The target is 5-oxoprolinase from Sphingobacterium.

Target sequence: MSTTRSFYQHLLEKFSAYSTEELIHLNNETVKSQGWGSSRATFRTAIIAAFSKKGIDLSHIVTKNDGFTSILSVPVKLVENTLVPINGDPSIGRD

Starting nanobody, numbered sequentially along the chain: DVQLQASGGGSVQAGGSLRLSCVASQNLNRFMLMGWYRQVPGSQRERVALIYESFAFYAGSVEGRFTISRDNAKNSIYLQMNNLKPEDSAVYYCRALSRGSYWGQGTQVTVSS

The predicted pose of the binder on its target:
Amino acid sequence: MSTTRSFYQHLLEKFSAYSTEELIHLNNETVKSQGWGSSRATFRTAIIAAFSKKGIDLSHIVTKNDGFTSILSVPVKLVENTLVPINGDPSIGRD
Amino acid sequence: DVQLQASGGGSVQAGGSLRLSCVASQNLNRFMLMGWYRQVPGSQRERVALIYESFAFYAGSVEGRFTISRDNAKNSIYLQMNNLKPEDSAVYYCRALSRGSYWGQGTQVTVSS
């Protein structure tokens, strides 16, 4: 039970308890800045995992290619059960 | 109804420091995210710093100079602003996010060269 793993699990538990709408707001407020600090990756990984635990379709923002997973760093909205980027060009918000 | 009261603005010469305070009318644990935003006339409000629990986020233009902090016992968040520059001059607003957004009134920061 390392401090780092415990921190990720803490975030995942907190984020999983949010409603989908609350989690979207959290994503959209924390992803818009290109200059956000060093813990951004852990925060974002937990947000995406929380969406996945809710059974939301992430195919528009998460891709798997040759065993690697890429996550778009973009504001999103929910369309039916799918998260979609709300910017006009999803390639602009790629990490 | 949530009320946020921001204070601590003022005039300072470049290189100086100011500390902003924001007092919420409710316990901070009711909010998912809190932070500071700033706006100059004719521009959109820009994010400056956010805090989630003890986890802080900063705009690149202020990172290393500004520090956001939180005191749950006082229902308050703070923004310590060091090495201020004229381009930091703005009206500063605090915000609390839960289902919706709650905004404080602004506090003016003026940095003269």
């Amino acid at each position: 039970m390392s401090t780092t793993r415990s921190f990720y699990q803490h975030l995942l538990e907190k984020f999983s308890a949010y409603s989908t709408e609350e989690l979207i707001h959290l994503n959209n407020e924390t992803v818009k800045s290109q200059g956000w600090g060093s813990s951004r990756a852990t925060f974002r990984t937990a947000i995406i995992a929380a969406f996945s635990k809710k059974g939301i379709d992430l195919s528009h923002i998460v891709t798997k290619n040759d065993g690697f997973t890429s996550i778009l760093s973009v504001p999103v909205k929910l369309v039916e059960n799918t998260l979609v980027p709300i910017n006009g060009d999803p390639s602009i918000g790629r990490d | 109804d949530v009320q946020l009261q921001a204070s601590g603005g003022g005039s300072v010469q470049a290189g100086g420091s100011l500390r902003l305070s924001c007092v919420a009318s409710q316990n901070l644990n009711r909010f998912m995210l809190m932070g500071w935003y700033r706006q100059v006339p004719g521009s959109q409000r820009e994010r400056v710093a956010l805090i989630y629990e003890s986890f802080a986020f900063y705009a690149g233009s202020v990172e290393g100079r500004f520090t956001i902090s939180r005191d749950n016992a006082k229902n308050s968040i703070y923004l310590q602003m060091n090495n201020l520059k004229p381009e930091d001059s703005a009206v500063y607003y605090c915000r609390a996010l839960s289902r919706g957004s709650y905004w404080g009134q602004g506090t003016q920061v003026t940095v003269s060269s």

All structures and outcomes here are model predictions, not experimental results.

The first design changes F to I at position 55 in CDR2, where the ring rests against target F7, S39 and F43. Consider this mutation, which tends to improve predicted binding. I55 keeps those neighbors and adds target L11, so a branched aliphatic side chain may fit this largely hydrophobic patch better. This design becomes the template.

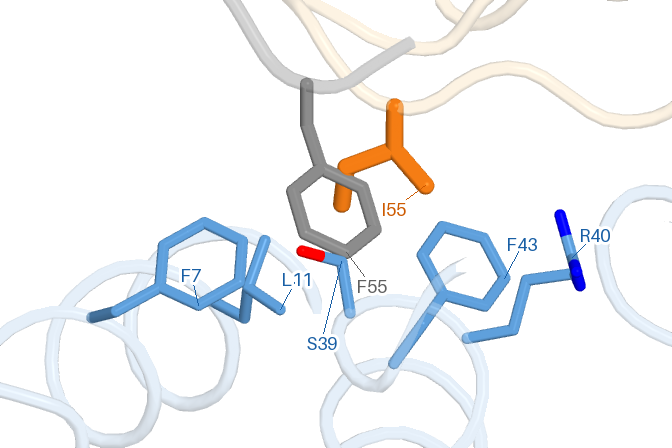
F to I at position 55, with the old side chain gray, the new one orange, and target F7, L11, S39, R40 and F43 blue. Throughout, dashed lines are the polar contacts of just the one model drawn; only those that persist from model to model count as bonds in the text.

In CDR3, L97 lies against target H25. Entry — L to F at position 97, binder against the target: no appreciable predicted change from the template. F97 touches both H25 and E29 of the target, but the added contact apparently brings little. The template keeps L97.

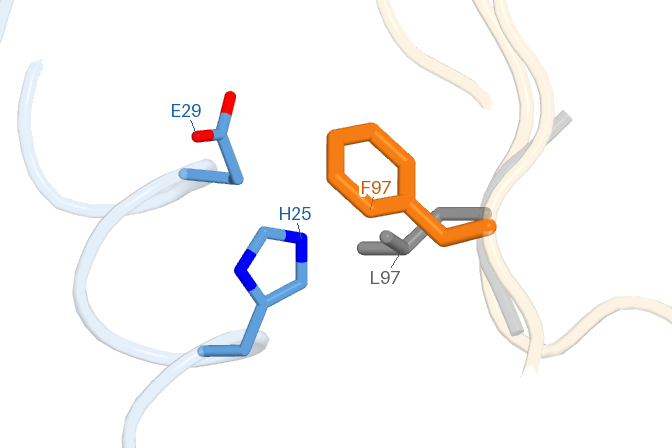
L to F at position 97, beside target H25 and E29.

In CDR1, M32 contacts target Y18, E22 and L26. Upon mutation of M to V at position 32, the complex is predicted to form about as readily. Valine reaches the same residues, which may explain the tolerance. Elsewhere, binder F57, S98 and R99 gain contacts, while Y52 loses target L26. M32 stays.

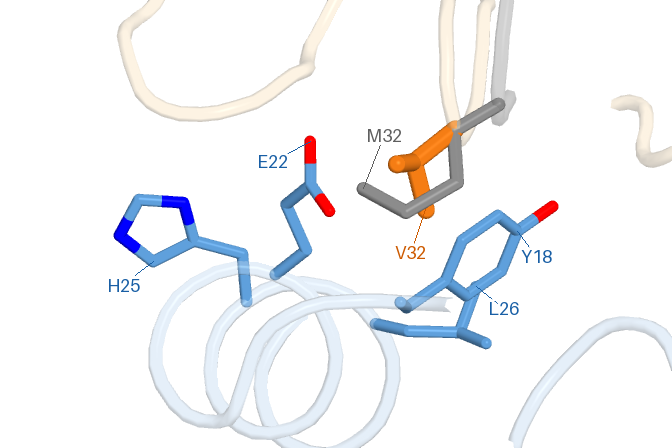
M to V at position 32, with target Y18, E22, H25 and L26.

In CDR2, F57 sits against target T30, S33, R40 and F43. It is F to L at position 57 that is being evaluated, and the result is a looser predicted binder than the template. L57 retains only T30 and R40, and binder L33, L50 and Y52 also lose contacts. The smaller side chain seems to leave this interface underfilled, and the mutation is dropped.

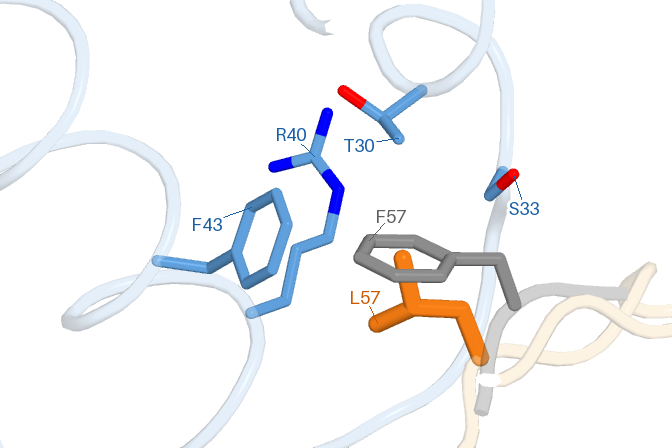
F to L at position 57, with target T30, S33, R40 and F43.

The next design pairs Y to L at position 52 in CDR2 with S to D at position 101 in CDR3. Y52 nestles among target L11, F15, Y18, L26 and F43 and hydrogen-bonds to Y18, while S101 only grazes target D95. The double mutation severely compromises predicted affinity. The pose shifts, L52 keeps only L26 and F43, D101 has no lasting contact, and binder Y37 loses its hydrogen bond to target E29. Losing the tyrosine is the likely cause, though neither mutation is tested alone. Neither is kept.

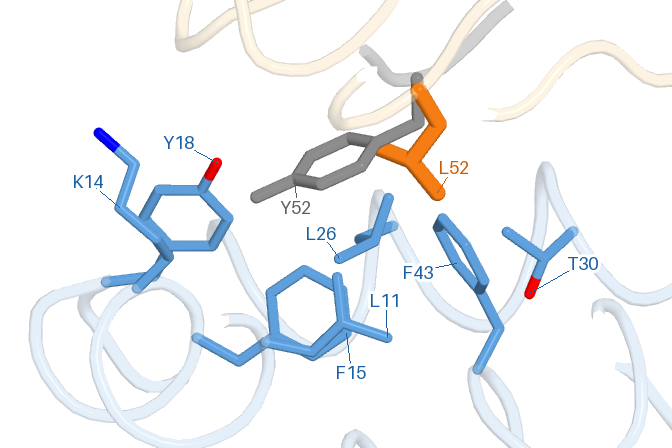
Y to L at position 52, among target residues including L11, F15, Y18, L26 and F43.

Binder M32 meets target Y18, E22 and L26, and binder F57 meets target T30, S33, R40 and F43. Note on M to T at position 32 with F to Y at position 57: predicted binding goes down. The nanobody docks differently, with T32 making no stable contact and Y57 against target F7. Added polarity at either packing site could be responsible. The template is unchanged.

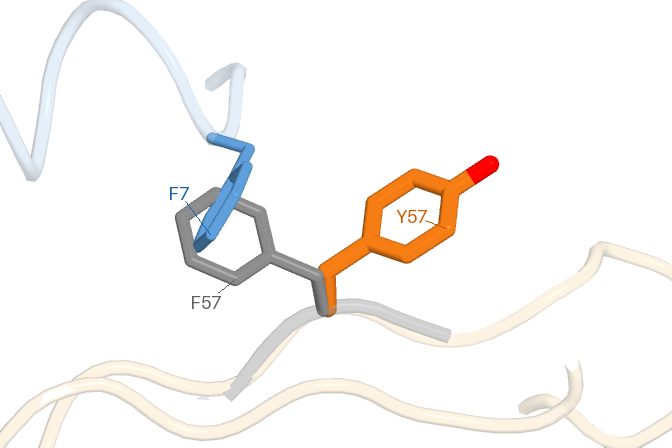
F to Y at position 57 near target F7, with the old binder overlaid on the new pose.

In CDR3, R95 forms salt bridges with target E29 and D95, and L97 touches target H25. Consider R to N at position 95 with L to F at position 97, a pairing that tends to improve predicted binding. N95 makes no persistent contact, F97 stays on H25, and binder L33 and F57 lose target T30 and R40, respectively. Since F97 alone is neutral, the gain appears to need N95, by itself or in combination. The contacts do not explain why. Both mutations enter the template.

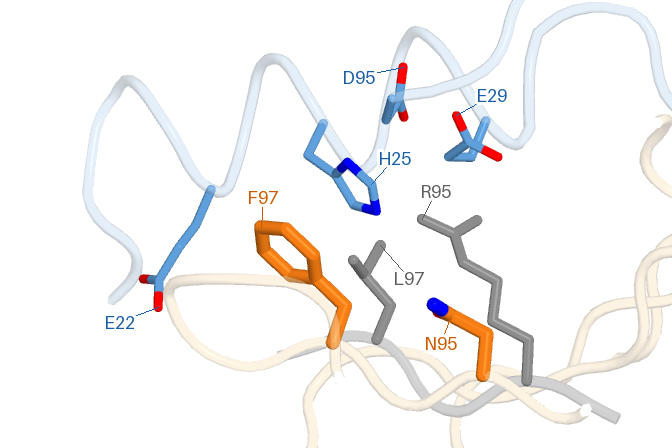
R to N at position 95 and L to F at position 97, with target E22, H25, E29 and D95.

In CDR2, Y58 shares a backbone-to-backbone hydrogen bond with target Q34. Entry — Y to N at position 58, binder against the target: essentially no computed change from the template. N58 keeps the bond, presumably because it does not depend on the side chain. Y58 stays.

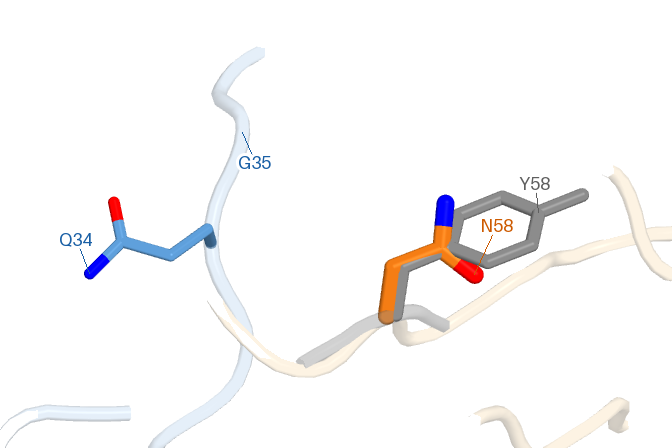
Y to N at position 58, beside target Q34 and G35.

In the current template, F57 contacts target T30, S33, W36 and F43. Upon mutation of F to L at position 57, the complex is predicted to form more readily. L57 holds T30, S33 and W36, binder L50 gains target T30, and framework E63 hydrogen-bonds to the backbone of target G35. This same mutation is unfavorable before positions 95 and 97 change, which suggests that those changes let the interface settle around a smaller side chain. L57 is carried forward.

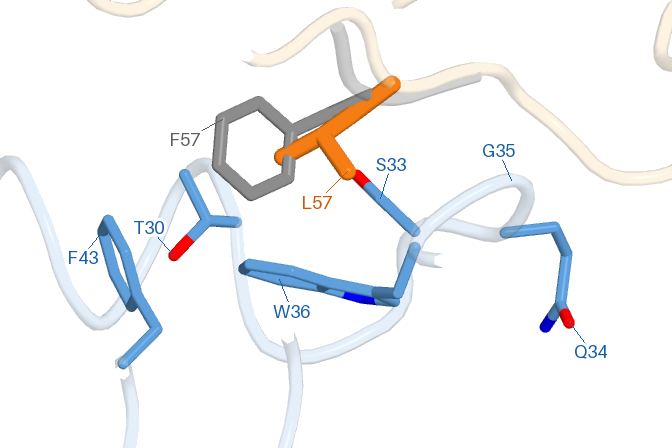
F to L at position 57, with target T30, S33, Q34, G35, W36 and F43.

In CDR2, L50 leans on target E29 and T30, while Y52 contacts target F15, Y18, L26 and F43. It is L to K at position 50 with Y to R at position 52 that is being evaluated, and the result is a far looser predicted binder than the template. The nanobody cannot be placed reliably, so its contacts are unknown. Burying positive charges at packing sites is probably costly, even with E29 nearby. Both mutations are discarded.

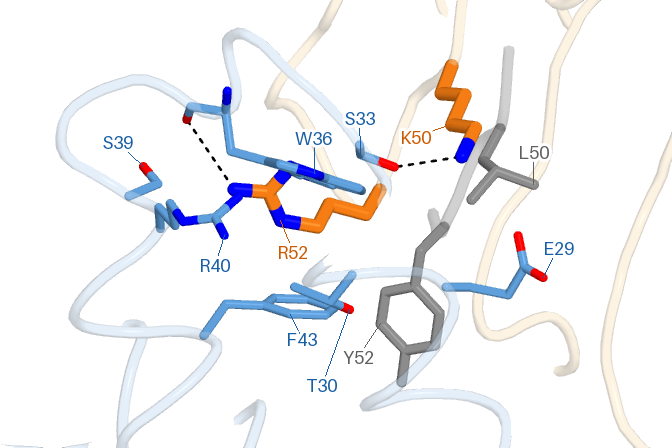
L to K at position 50 and Y to R at position 52, with target residues including E29, T30 and F43.

Binder L57 rests on target T30, S33 and W36. The mutation of L to I at position 57 compromises predicted affinity. I57 touches the same residues, but binder L50 loses target T30. Branching closer to the backbone may disturb the neighboring fit. The template keeps L57.

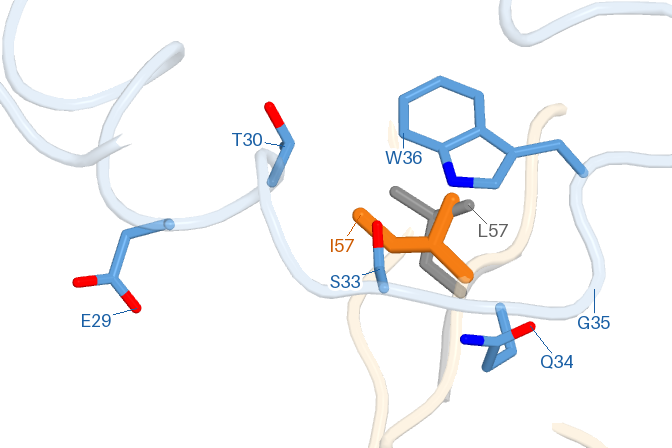
L to I at position 57, with target residues including T30, S33 and W36.

Binder I55 now lies against target W36 and F43. Note on I to V at position 55: predicted binding goes down sharply. V55 retains only W36, and binder Y52 loses target L26. Valine is a carbon smaller and probably cannot fill the space between the aromatic rings. I55 stays.

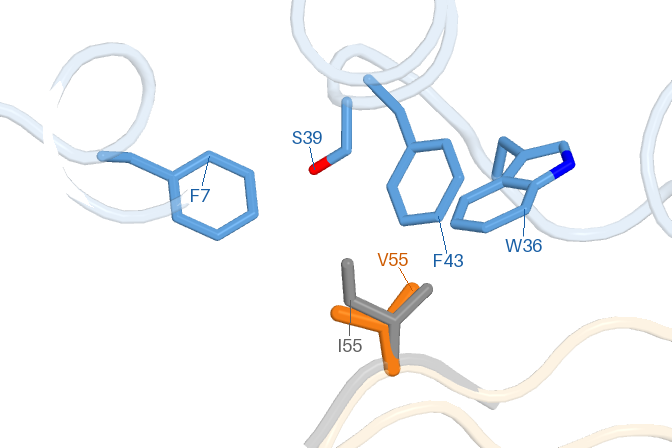
I to V at position 55, with target F7, W36, S39 and F43.

The following design again replaces I55, the neighbor of target W36 and F43. Consider I to T at position 55, which tends to worsen predicted binding greatly. T55 contacts target F7 and F43, binder Y52 trades target L26 for L11, and binder L50 and E63 lose packing contacts. Threonine is likely too small, like valine, and its hydroxyl may suit this patch poorly. It is not kept.

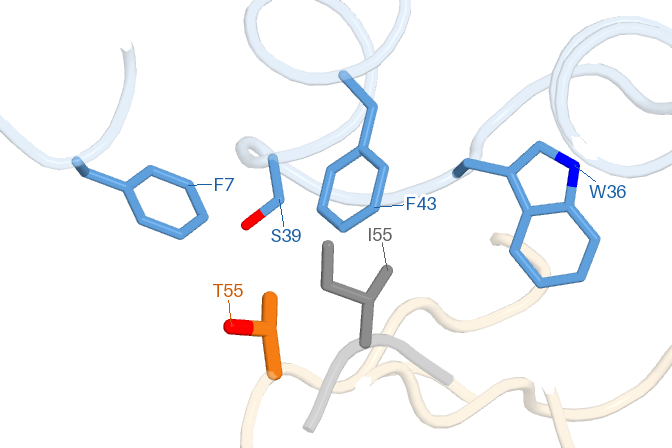
I to T at position 55, with target F7, W36, S39 and F43.

Binder I55 touches target W36 and F43, and Y58 bonds to the backbone of target Q34. Entry — I to V at position 55 with Y to L at position 58, binder against the target: a large predicted regression from the template. V55 meets target F7 and F43, while L58 loses the backbone bond and only brushes the target loop from S33 to W36. Valine alone already causes a large drop, so the part L58 plays is unclear. The template stands.

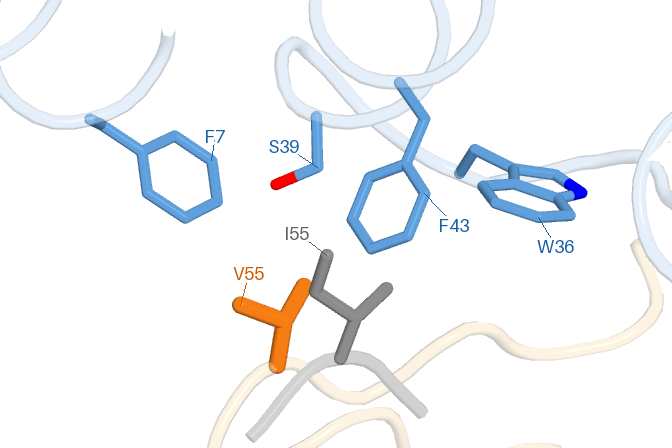
I to V at position 55 in the paired design, with target F7, W36, S39 and F43.

In CDR3, R99 makes only glancing contact with target E22. Upon mutation of R to E at position 99, the complex is expected to form about as readily. E99 gains a backbone hydrogen bond to E22 but brings a like charge close to it, and the effects may cancel. R99 stays.

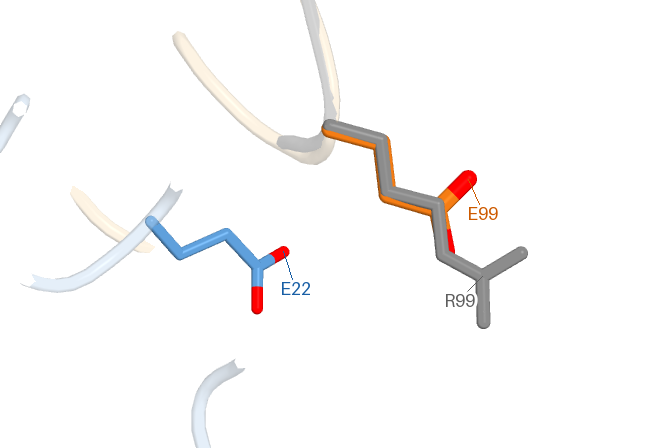
R to E at position 99, beside target E22.

Binder F97 rests against target H25. It is F to K at position 97 that is being evaluated, and the result is a much looser predicted binder than the template. No reliable binding arrangement emerges. Since leucine and phenylalanine are both tolerated here, the site seems to need a nonpolar side chain. Lysine is not kept.

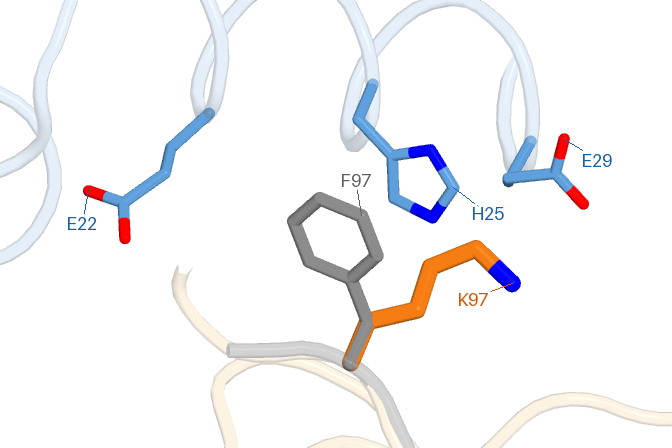
F to K at position 97, overlaid on the earlier design's pose, with target E22, H25 and E29.

The best design carries F to I at position 55, F to L at position 57, R to N at position 95 and L to F at position 97. It is predicted to bind far better than the starting nanobody, with a confidently modelled interface.

Final sequence: DVQLQASGGGSVQAGGSLRLSCVASQNLNRFMLMGWYRQVPGSQRERVALIYESIALYAGSVEGRFTISRDNAKNSIYLQMNNLKPEDSAVYYCNAFSRGSYWGQGTQVTVSS

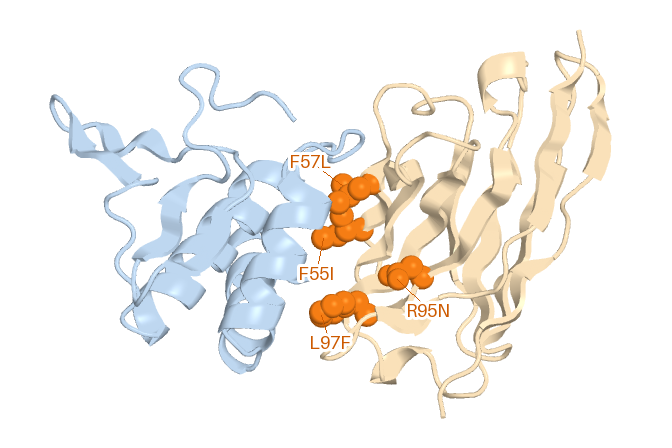
The final complex, with the target pale blue, the binder pale orange and the mutated side chains as orange spheres.

The predictions favor a binder that fits CDR2 closely to the target's hydrophobic helical surface and adjoining loop. Y52 supplies a ring against target F15, Y18, L26 and F43, plus a hydrogen bond to Y18. Position 55 prefers isoleucine against target W36 and F43. Position 57 prefers leucine against target T30, S33 and W36, though only in the template with N95 and F97. Position 97 suits a hydrophobic residue on target H25, and position 95 does not need its salt bridges.

Around this core, binder M32, L33 and L50 add packing, framework Y37 and R47 engage target E29, and binder E53 pairs with target H10 and K14. Valine at 32, asparagine at 58 and glutamate at 99 are tolerated without benefit. The predictions disfavor valine or threonine at 55, isoleucine at 57 and lysine at 97, as well as the paired mutations that remove Y52 or add hydroxyls at 32 and 57.